Side-chain changes in a minibinder against a Bacteroidales aspartyl protease

The site on this Bacteroidales aspartyl protease posed a mixed chemical problem: a binder had to hydrogen-bond to the backbone of an exposed strand while accommodating aromatic, aliphatic and acidic side chains. All structures and effects reported here were computed from models of the interface, and none was measured.

Target sequence: MRYLFPILFLLGISISSCNQAKDKYDPYNTGTSNDSTEITNSSYFEIDFKKTEANVKNIHVKLNDAIGYDALFDTGCSGMMISELEKAELLKSKTLTNADYVGESYVTLADGSVITHPVYNLRSVSVIDKNGITHTLNDIYVTVAENPEADVIIGNAVIDNLAKNSYTVDLKNKVIKFE

Starting binder, 77 residues: GSVSREEATVELPAPSGAFRYTIDITAVRDESGAISMEAFGPFDRGAEKSPEDIAVLREQSVEAVRRAFAALRRRLQ

A model of the two together, with the target as the first chain:
């Protein structure tokens, strides 16, 4: 069972619902990965989403070309978040290592105390569109929530890089259209 | 609301020696006057970070950042 604690707590206290590392900040990342999709896609594609019982939208993502997760699609979050559970699974897969540790994200709580979350570099974040085409973003910073039941969250750092101009949520057909 | 941005330099002890880094602080004053703060601090010192160094940096950095946030909050009031 996943807690919604990081989403609700961050929305009540922080500047954004998910405190995130600066998008794509990595002084060693000079450009594109060689593991991009083989097909140069048009700017348009569609991804299926599922609506959960909590009335939020999930999309399926694959991290580091290794493990798939149902992630919360959250435009109120600036970046990407996983829990200690997903971090542990990715470390066990050996596609995430301690060399990927970038630093820490800090946020104040309502009582003035400060919490911190580790920030790691994900080698890749991929989605598969309705036509079976893979769309991959490389070198994405992810914040790690301590609660192992926290959701995997896809925020604007991922969403805005999947879309070149806009995205549309089609509620009837349960797809997100990217263009 | 208003947004303030500031860099701060933080120095921490670590098992492999003293560690310095820069954090980027964002402070937002909402319409009620409440100030929320967040920061990101890459530990980009060029050296490989051991699990032990990571644990110490995480533990020690919270207090140092709390002091930086408190100082910025005082200046914004």
């Amino acid at each position: 069972m996943r807690y919604l604690f990081p989403i609700l707590f961050l929305l009540g206290i922080s500047i954004s619902s998910c405190n995130q590392a600066k998008d794509k900040y990595d002084p060693y990342n000079t450009g594109t990965s060689n593991d991009s999709t083989e097909i140069t896609n048009s700017s348009y594609f569609e991804i299926d989403f599922k609506k959960t019982e909590a009335n939020v939208k999930n999309i399926h993502v694959k991290l580091n070309d290794a493990i798939g997760y149902d992630a919360l699609f959250d435009t109120g979050c600036s970046g990407m978040m996983i829990s200690e559970l997903e971090k542990a699974e990715l470390l066990k897969s050996k596609t995430l290592t301690n060399a990927d540790y970038v630093g820490e994200s800090y946020v104040t709580l309502a009582d003035g105390s400060v919490i911190t979350h580790p920030v790691y570099n994900l080698r890749s974040v991929s989605v598969i569109d309705k036509n079976g085409i893979t769309h991959t973003l490389n070198d994405i910073y992810v914040t790690v929530a301590e609660n192992p039941e926290a959701d995997v969250i896809i925020g604007n750092a991922v969403i805005d890089n999947l879309a070149k101009n806009s995205y549309t949520v089609d509620l009837k057909n349960k797809v997100i259209k990217f263009e | 609301g208003s947004v303030s941005r500031e860099e701060a330099t933080v120095e921490l002890p670590a098992p492999s020696g003293a560690f310095r880094y820069t954090i980027d602080i964002t402070a937002v004053r909402d319409e009620s006057g409440a100030i929320s703060m967040e920061a990101f601090g890459p530990f980009d010192r060029g050296a490989e970070k051991s699990p032990e160094d990571i644990a110490v940096l995480r533990e020690q950095s919270v207090e140092a950042v709390r002091r930086a946030f408190a100082a910025l909050r005082r200046r914004l009031q």

Initially, the binder's third strand paired with target residues Val102 to Thr108, and its helix lay across target Tyr106, Val114 and Thr116. Each mutant was compared with the parent sequence, meaning the best binder up to that point.

1. The first mutant combined Glu7Arg and Val62Leu. Binder Glu7 had no steady target contact, while Val62, in the helix, rested on target Val114 and Thr116. The predicted change in binding was an increase, and both changes were kept. Leu62 additionally reached target Tyr106 and Ile115, whereas Arg7 found no steady partner. The longer nonpolar side chain probably filled this patch better, although it was not tested alone.

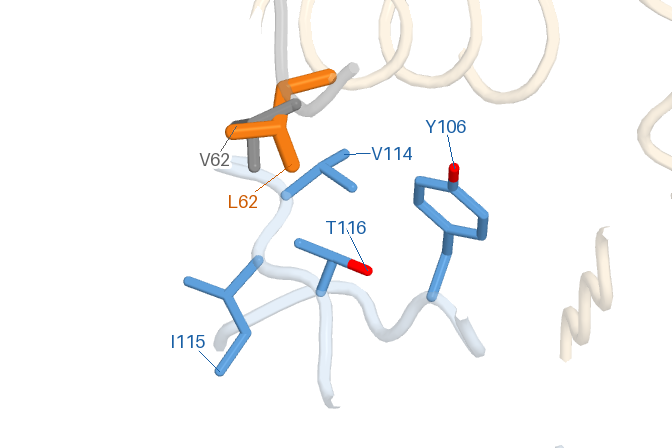
Val62Leu beside target Tyr106, Val114, Ile115 and Thr116, with the old side chain gray, the new one orange and target residues blue. Here and below, any dashes link polar atoms that lie close in one sampled model; the discussion ignores those that don't recur across predictions.

2. Leu62Gln and Arg66Phe altered the helix, where Leu62 covered that patch and Arg66 lay against target Val114. Following these changes, predicted binding was greatly reduced. The binder shifted, and Gln62 retained only target Tyr106, through packing and a backbone hydrogen bond. Phe66 still met Val114, but binder Tyr21 lost its hydrogen bond to Tyr106. A polar amide may have suited the patch poorly.

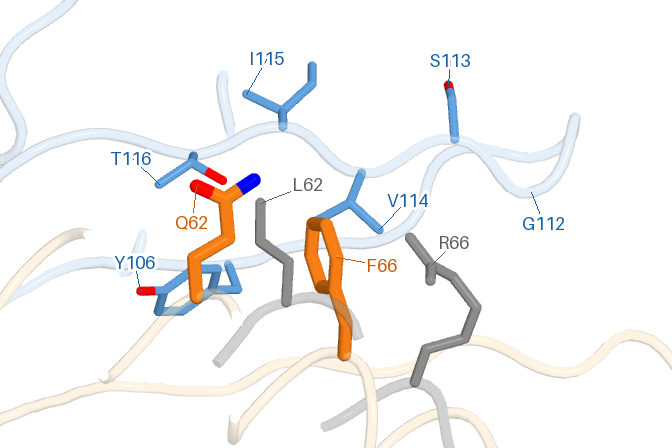
Leu62Gln and Arg66Phe with target Tyr106 and Gly112 to Thr116.

3. Leu62Lys and Arg66Lys replaced the same two residues, both of which touched target Val114. In this mutant, modelled recognition of the target was poorer than in the parent sequence. Lys66 preserved the Val114 contact, but Lys62 touched only target Thr116 in a shifted pose. This again suggested a preference for an uncharged hydrocarbon at position 62.

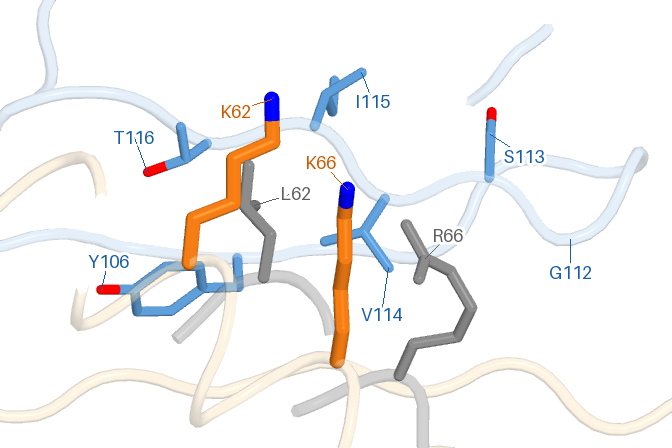
Leu62Lys and Arg66Lys with target Tyr106 and Gly112 to Thr116.

4. Arg45Glu changed a loop residue that grazed target Tyr141, and Arg58Leu changed a helix residue that formed a salt bridge with target Glu104. Against the parent sequence, predicted binding was stronger, and both changes were carried forward. The binder repositioned, with Leu58 packed against Glu104 and Glu45 making no steady contact. The salt bridge thus appeared dispensable, as exposed ion pairs often are, but the contacts did not explain the gain.

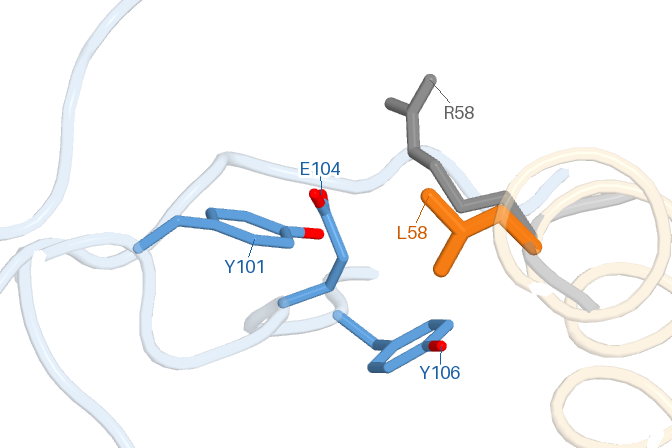
Arg58Leu near target Tyr101, Glu104 and Tyr106, with the old binder laid onto the new pose.

5. Tyr21Leu and Ile23Ala were evaluated in the second strand, where Tyr21 hydrogen-bonded to target Tyr106 and Ile23 packed against it. The resulting mutant was predicted to bind more loosely than the parent sequence. Leu21 only brushed Tyr106, Ala23 lost contact, and the backbone bond between binder Gly41 and target Glu104 disappeared as the pose moved. Removing the hydroxyl and shortening its neighbour plausibly left Tyr106 less well held.

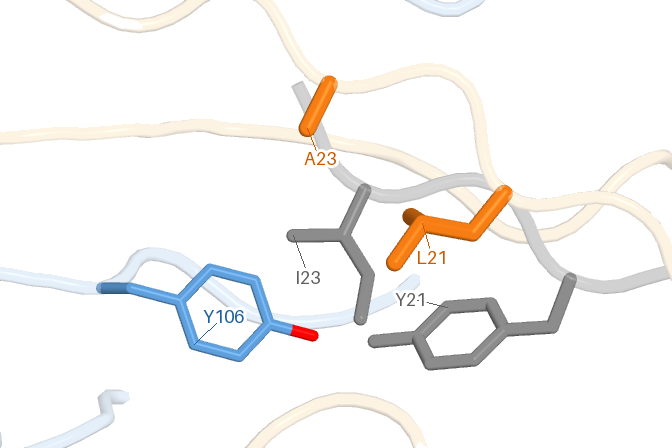
Tyr21Leu and Ile23Ala near target Tyr106, with the old binder laid onto the new pose.

6. Phe43Trp was paired with Ala70Pro. Binder Phe43 lay on target Tyr101 and Gly103 and shared a backbone hydrogen bond with Val102, while Ala70 had no steady partner. The computed change in binding was a large decrease. The complex could not be placed reliably, so no new contacts were assigned. Proline may have disrupted the helix, or the bulkier indole may have crowded the paired strands.

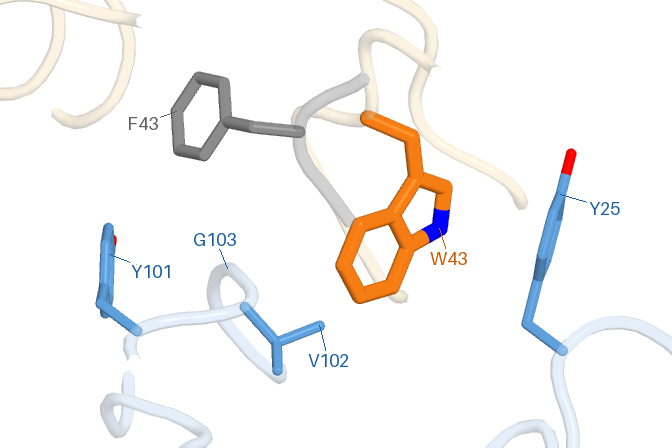
Phe43Trp near target Tyr25, Tyr101, Val102 and Gly103, with the mutant laid onto the earlier design's pose.

7. Val10Ile, in the first strand, and Glu63Phe, in the helix, replaced residues without steady target contacts. After these changes, predicted binding was sharply reduced. The model settled on no trustworthy arrangement, and contacts offered no explanation. An effect on the binder's own packing was possible.

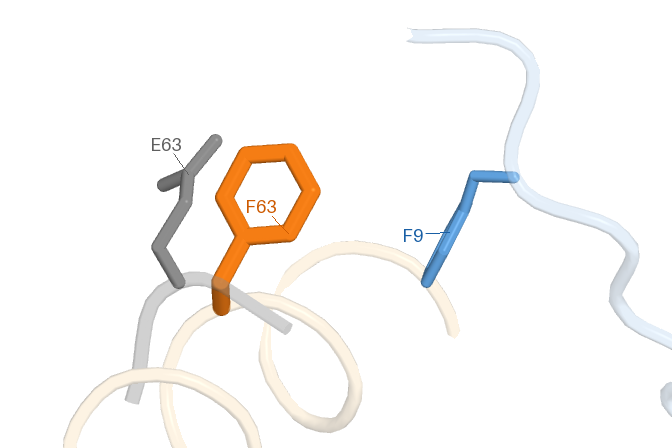
Glu63Phe with target Phe9.

8. Glu38Ala was combined with Ala71Gln. Binder Glu38, in the third strand, packed on target Ala21 and hydrogen-bonded to the backbone of target Ala21 and Lys22; Ala71 had no steady contact. Predicted recognition was much poorer than in the parent sequence. In the shifted complex, Ala38 merely skimmed target Gln20 and Tyr106, and Gln71 remained unengaged. Loss of the carboxylate's hold on the target loop was a plausible cause.

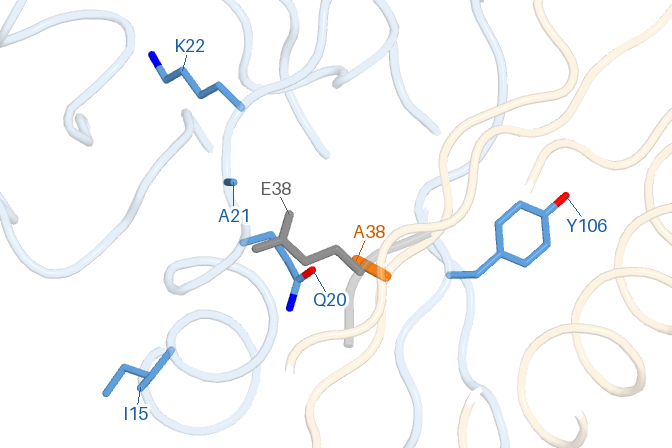
Glu38Ala with target Ile15, Gln20, Ala21, Lys22 and Tyr106.

9. Leu58Ser and Phe69Arg replaced helix residues that packed on target Glu104 and on target Thr108 and Val114, respectively. Relative to the parent sequence, modelled binding was far weaker. The pose changed, Ser58 scarcely reached the target, and Arg69 hydrogen-bonded to Thr108 but left Val114. The new bond apparently did not compensate for the nonpolar surface lost at the two positions.

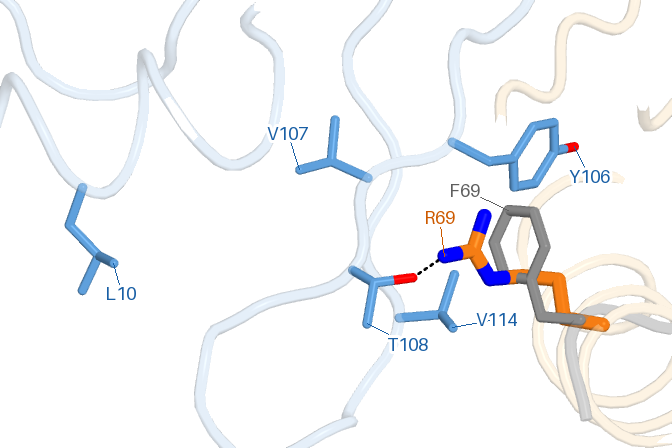
Phe69Arg with target Leu10, Tyr106, Val107, Thr108 and Val114.

10. The next pair was Ile23Asp and Ala68Ser. Binder Ile23 rested against target Tyr106, and Ala68 made no steady contact. This mutant was predicted to be a much looser binder. Neither new residue engaged the target, and the displaced binder lost both the Tyr21 hydrogen bond and the Ala39 packing to Tyr106. A carboxylate beside this aromatic cluster may have been costly to bury.

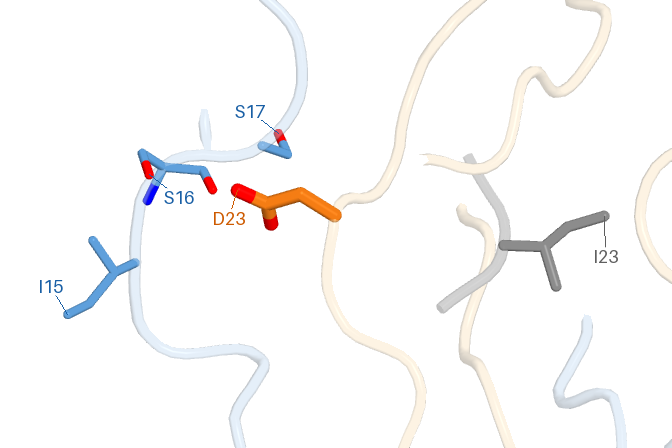
Ile23Asp near target Ile15, Ser16 and Ser17, with the old binder laid onto the new pose.

11. Pro42Ala changed a third-strand residue in marginal contact with target Val102 and Gly103. Ser61Gly changed a helix residue that hydrogen-bonded to and packed on target Tyr106. The predicted change in binding was an increase, and this mutant became the parent sequence. Ala42 and Gly61 made only glancing contacts. As the pose adjusted, binder Met37 settled on target Thr108, while Ile23 and Leu58 lost their packing. Removing proline may have relaxed the strand, or glycine may have made room for Tyr106, but the contacts did not settle this.

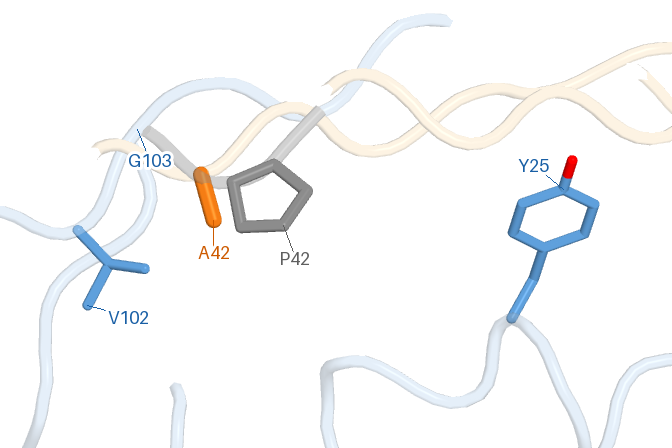
Pro42Ala with target Tyr25, Val102 and Gly103.

12. Ile25Leu was introduced with Ala39Leu. Binder Ile25 had no steady target contact, whereas Ala39 packed on target Tyr106 and hydrogen-bonded to it backbone to backbone. Following these changes, computed binding was greatly reduced. Leu39 kept both interactions and Leu25 made none, so the contacts alone did not account for the loss. The pose shifted, perhaps because leucine was too large for the space beside Tyr106.

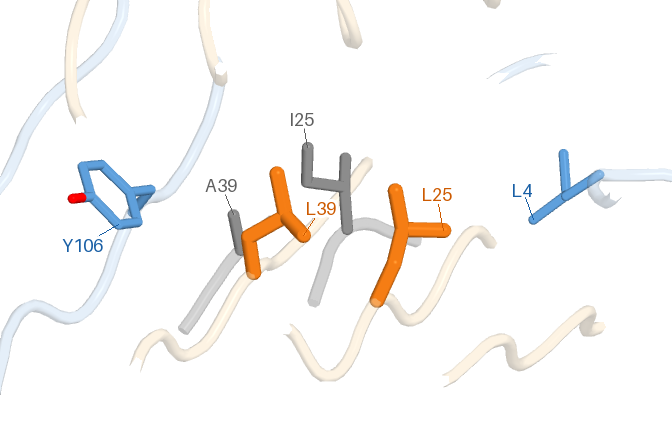
Ala39Leu and Ile25Leu with target Leu4 and Tyr106, with the old binder laid onto the new pose.

13. Arg7Leu replaced a residue that by now grazed target Ala21, and Phe69Met replaced the ring lying on target Thr108 and Val114. Predicted recognition was about equal to that of the parent sequence, which was retained. In an altered pose, Leu7 had no steady contact, and Met69 kept Thr108 but not Val114. Position 69 therefore seemed to tolerate another large nonpolar side chain.

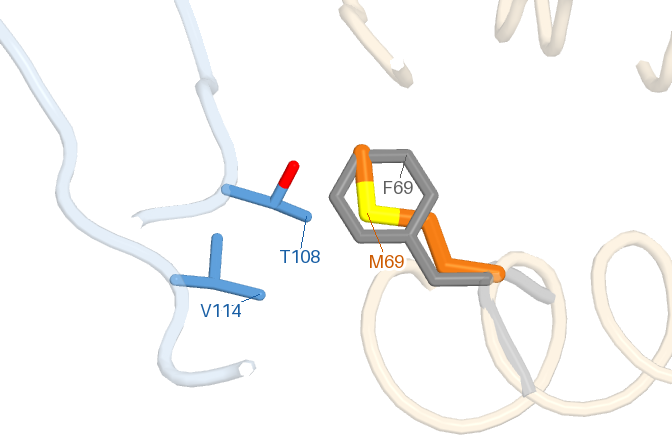
Phe69Met near target Thr108 and Val114, with the old binder laid onto the new pose.

14. Ile25Leu, at a position off the interface, was next combined with Phe43Tyr, whose original ring lay on target Tyr101 and Gly103. Against the parent sequence, predicted binding was roughly equivalent, and neither change was adopted. Despite a shift in pose, Tyr43 kept those contacts and the backbone bond to target Val102, on which it now also packed. The apparent tolerance of Leu25 here pointed to Ala39Leu as the likelier source of the loss in mutant 12.

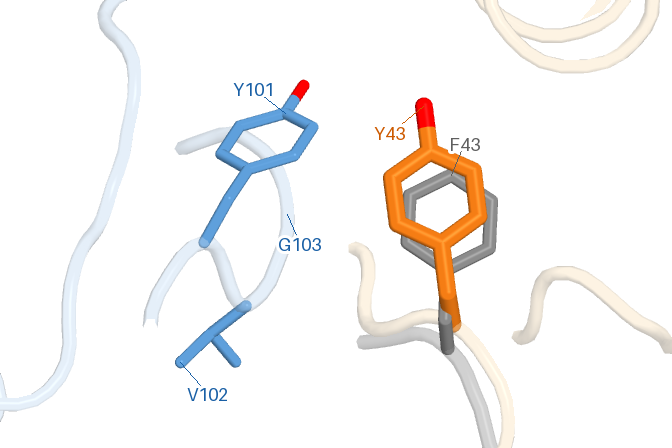
Phe43Tyr with target Tyr101, Val102 and Gly103.

15. Glu38Asp was evaluated with Leu62Gln. In the parent sequence, Glu38 lay against target Cys18, and Leu62 against target Tyr106 and Val114. The mutant was predicted to bind more loosely. The binder moved, and Asp38 instead met target Val107 and hydrogen-bonded to the backbone of Thr108. Gln62 touched only target Thr116, and binder Met37 and Phe69 no longer packed on Thr108. The result was consistent with a nonpolar preference at position 62, although the shorter acid may have contributed.

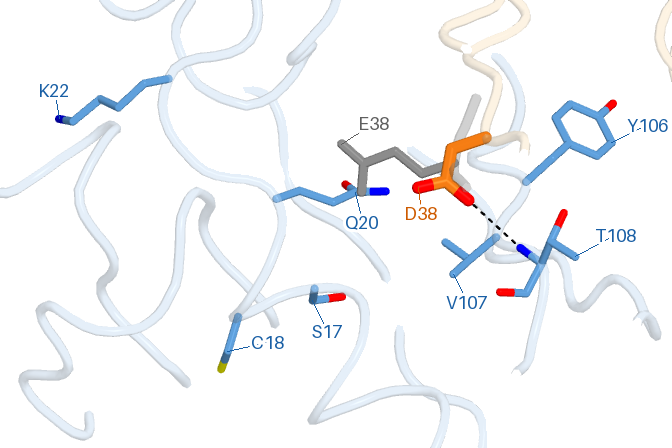
Glu38Asp with target Ser17, Cys18, Gln20, Lys22 and Tyr106 to Thr108.

The best design was mutant 11, carrying Glu7Arg, Pro42Ala, Arg45Glu, Arg58Leu, Ser61Gly and Val62Leu. It was predicted to bind far better than the starting design, with a confidently modelled interface.

Final binder: GSVSRERATVELPAPSGAFRYTIDITAVRDESGAISMEAFGAFDEGAEKSPEDIAVLLEQGLEAVRRAFAALRRRLQ

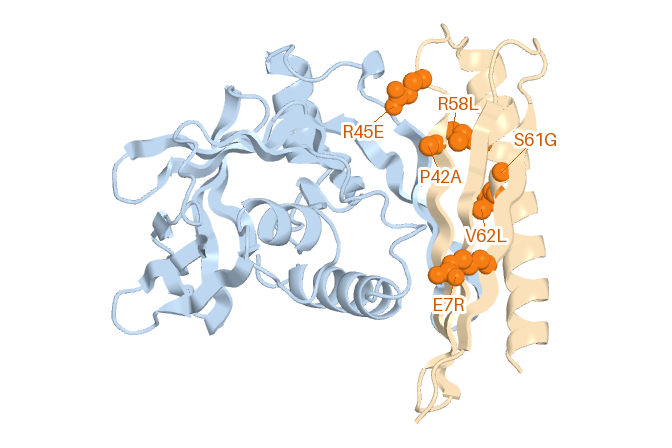
The final complex, with the target pale blue, the binder pale orange and side chains that differ from the start shown as orange spheres.

Overall, the predictions favored a paired strand flanked by nonpolar packing. Binder Ala39, Gly41 and Phe43 supplied backbone hydrogen bonds to target Tyr106, Glu104 and Val102, while binder Phe40 covered target Pro27, Val102, Val119 and Tyr141. Around target Tyr106, the favored binder residues were a hydrogen-bonding tyrosine at 21, a small side chain at 39, leucine at 62 and valine at 65. Binder position 43 accepted phenylalanine or tyrosine, position 69 accepted phenylalanine or methionine against target Thr108, and glutamate was favored at 38. A salt bridge to target Glu104 appeared unnecessary.

The predictions disfavored polar or charged residues at binder positions 23, 62 and 69, added bulk at 39 and shortening at 38, and they counseled caution with tryptophan at 43 or proline within the helix. Because every mutant carried paired changes, these single-position preferences remained inferences.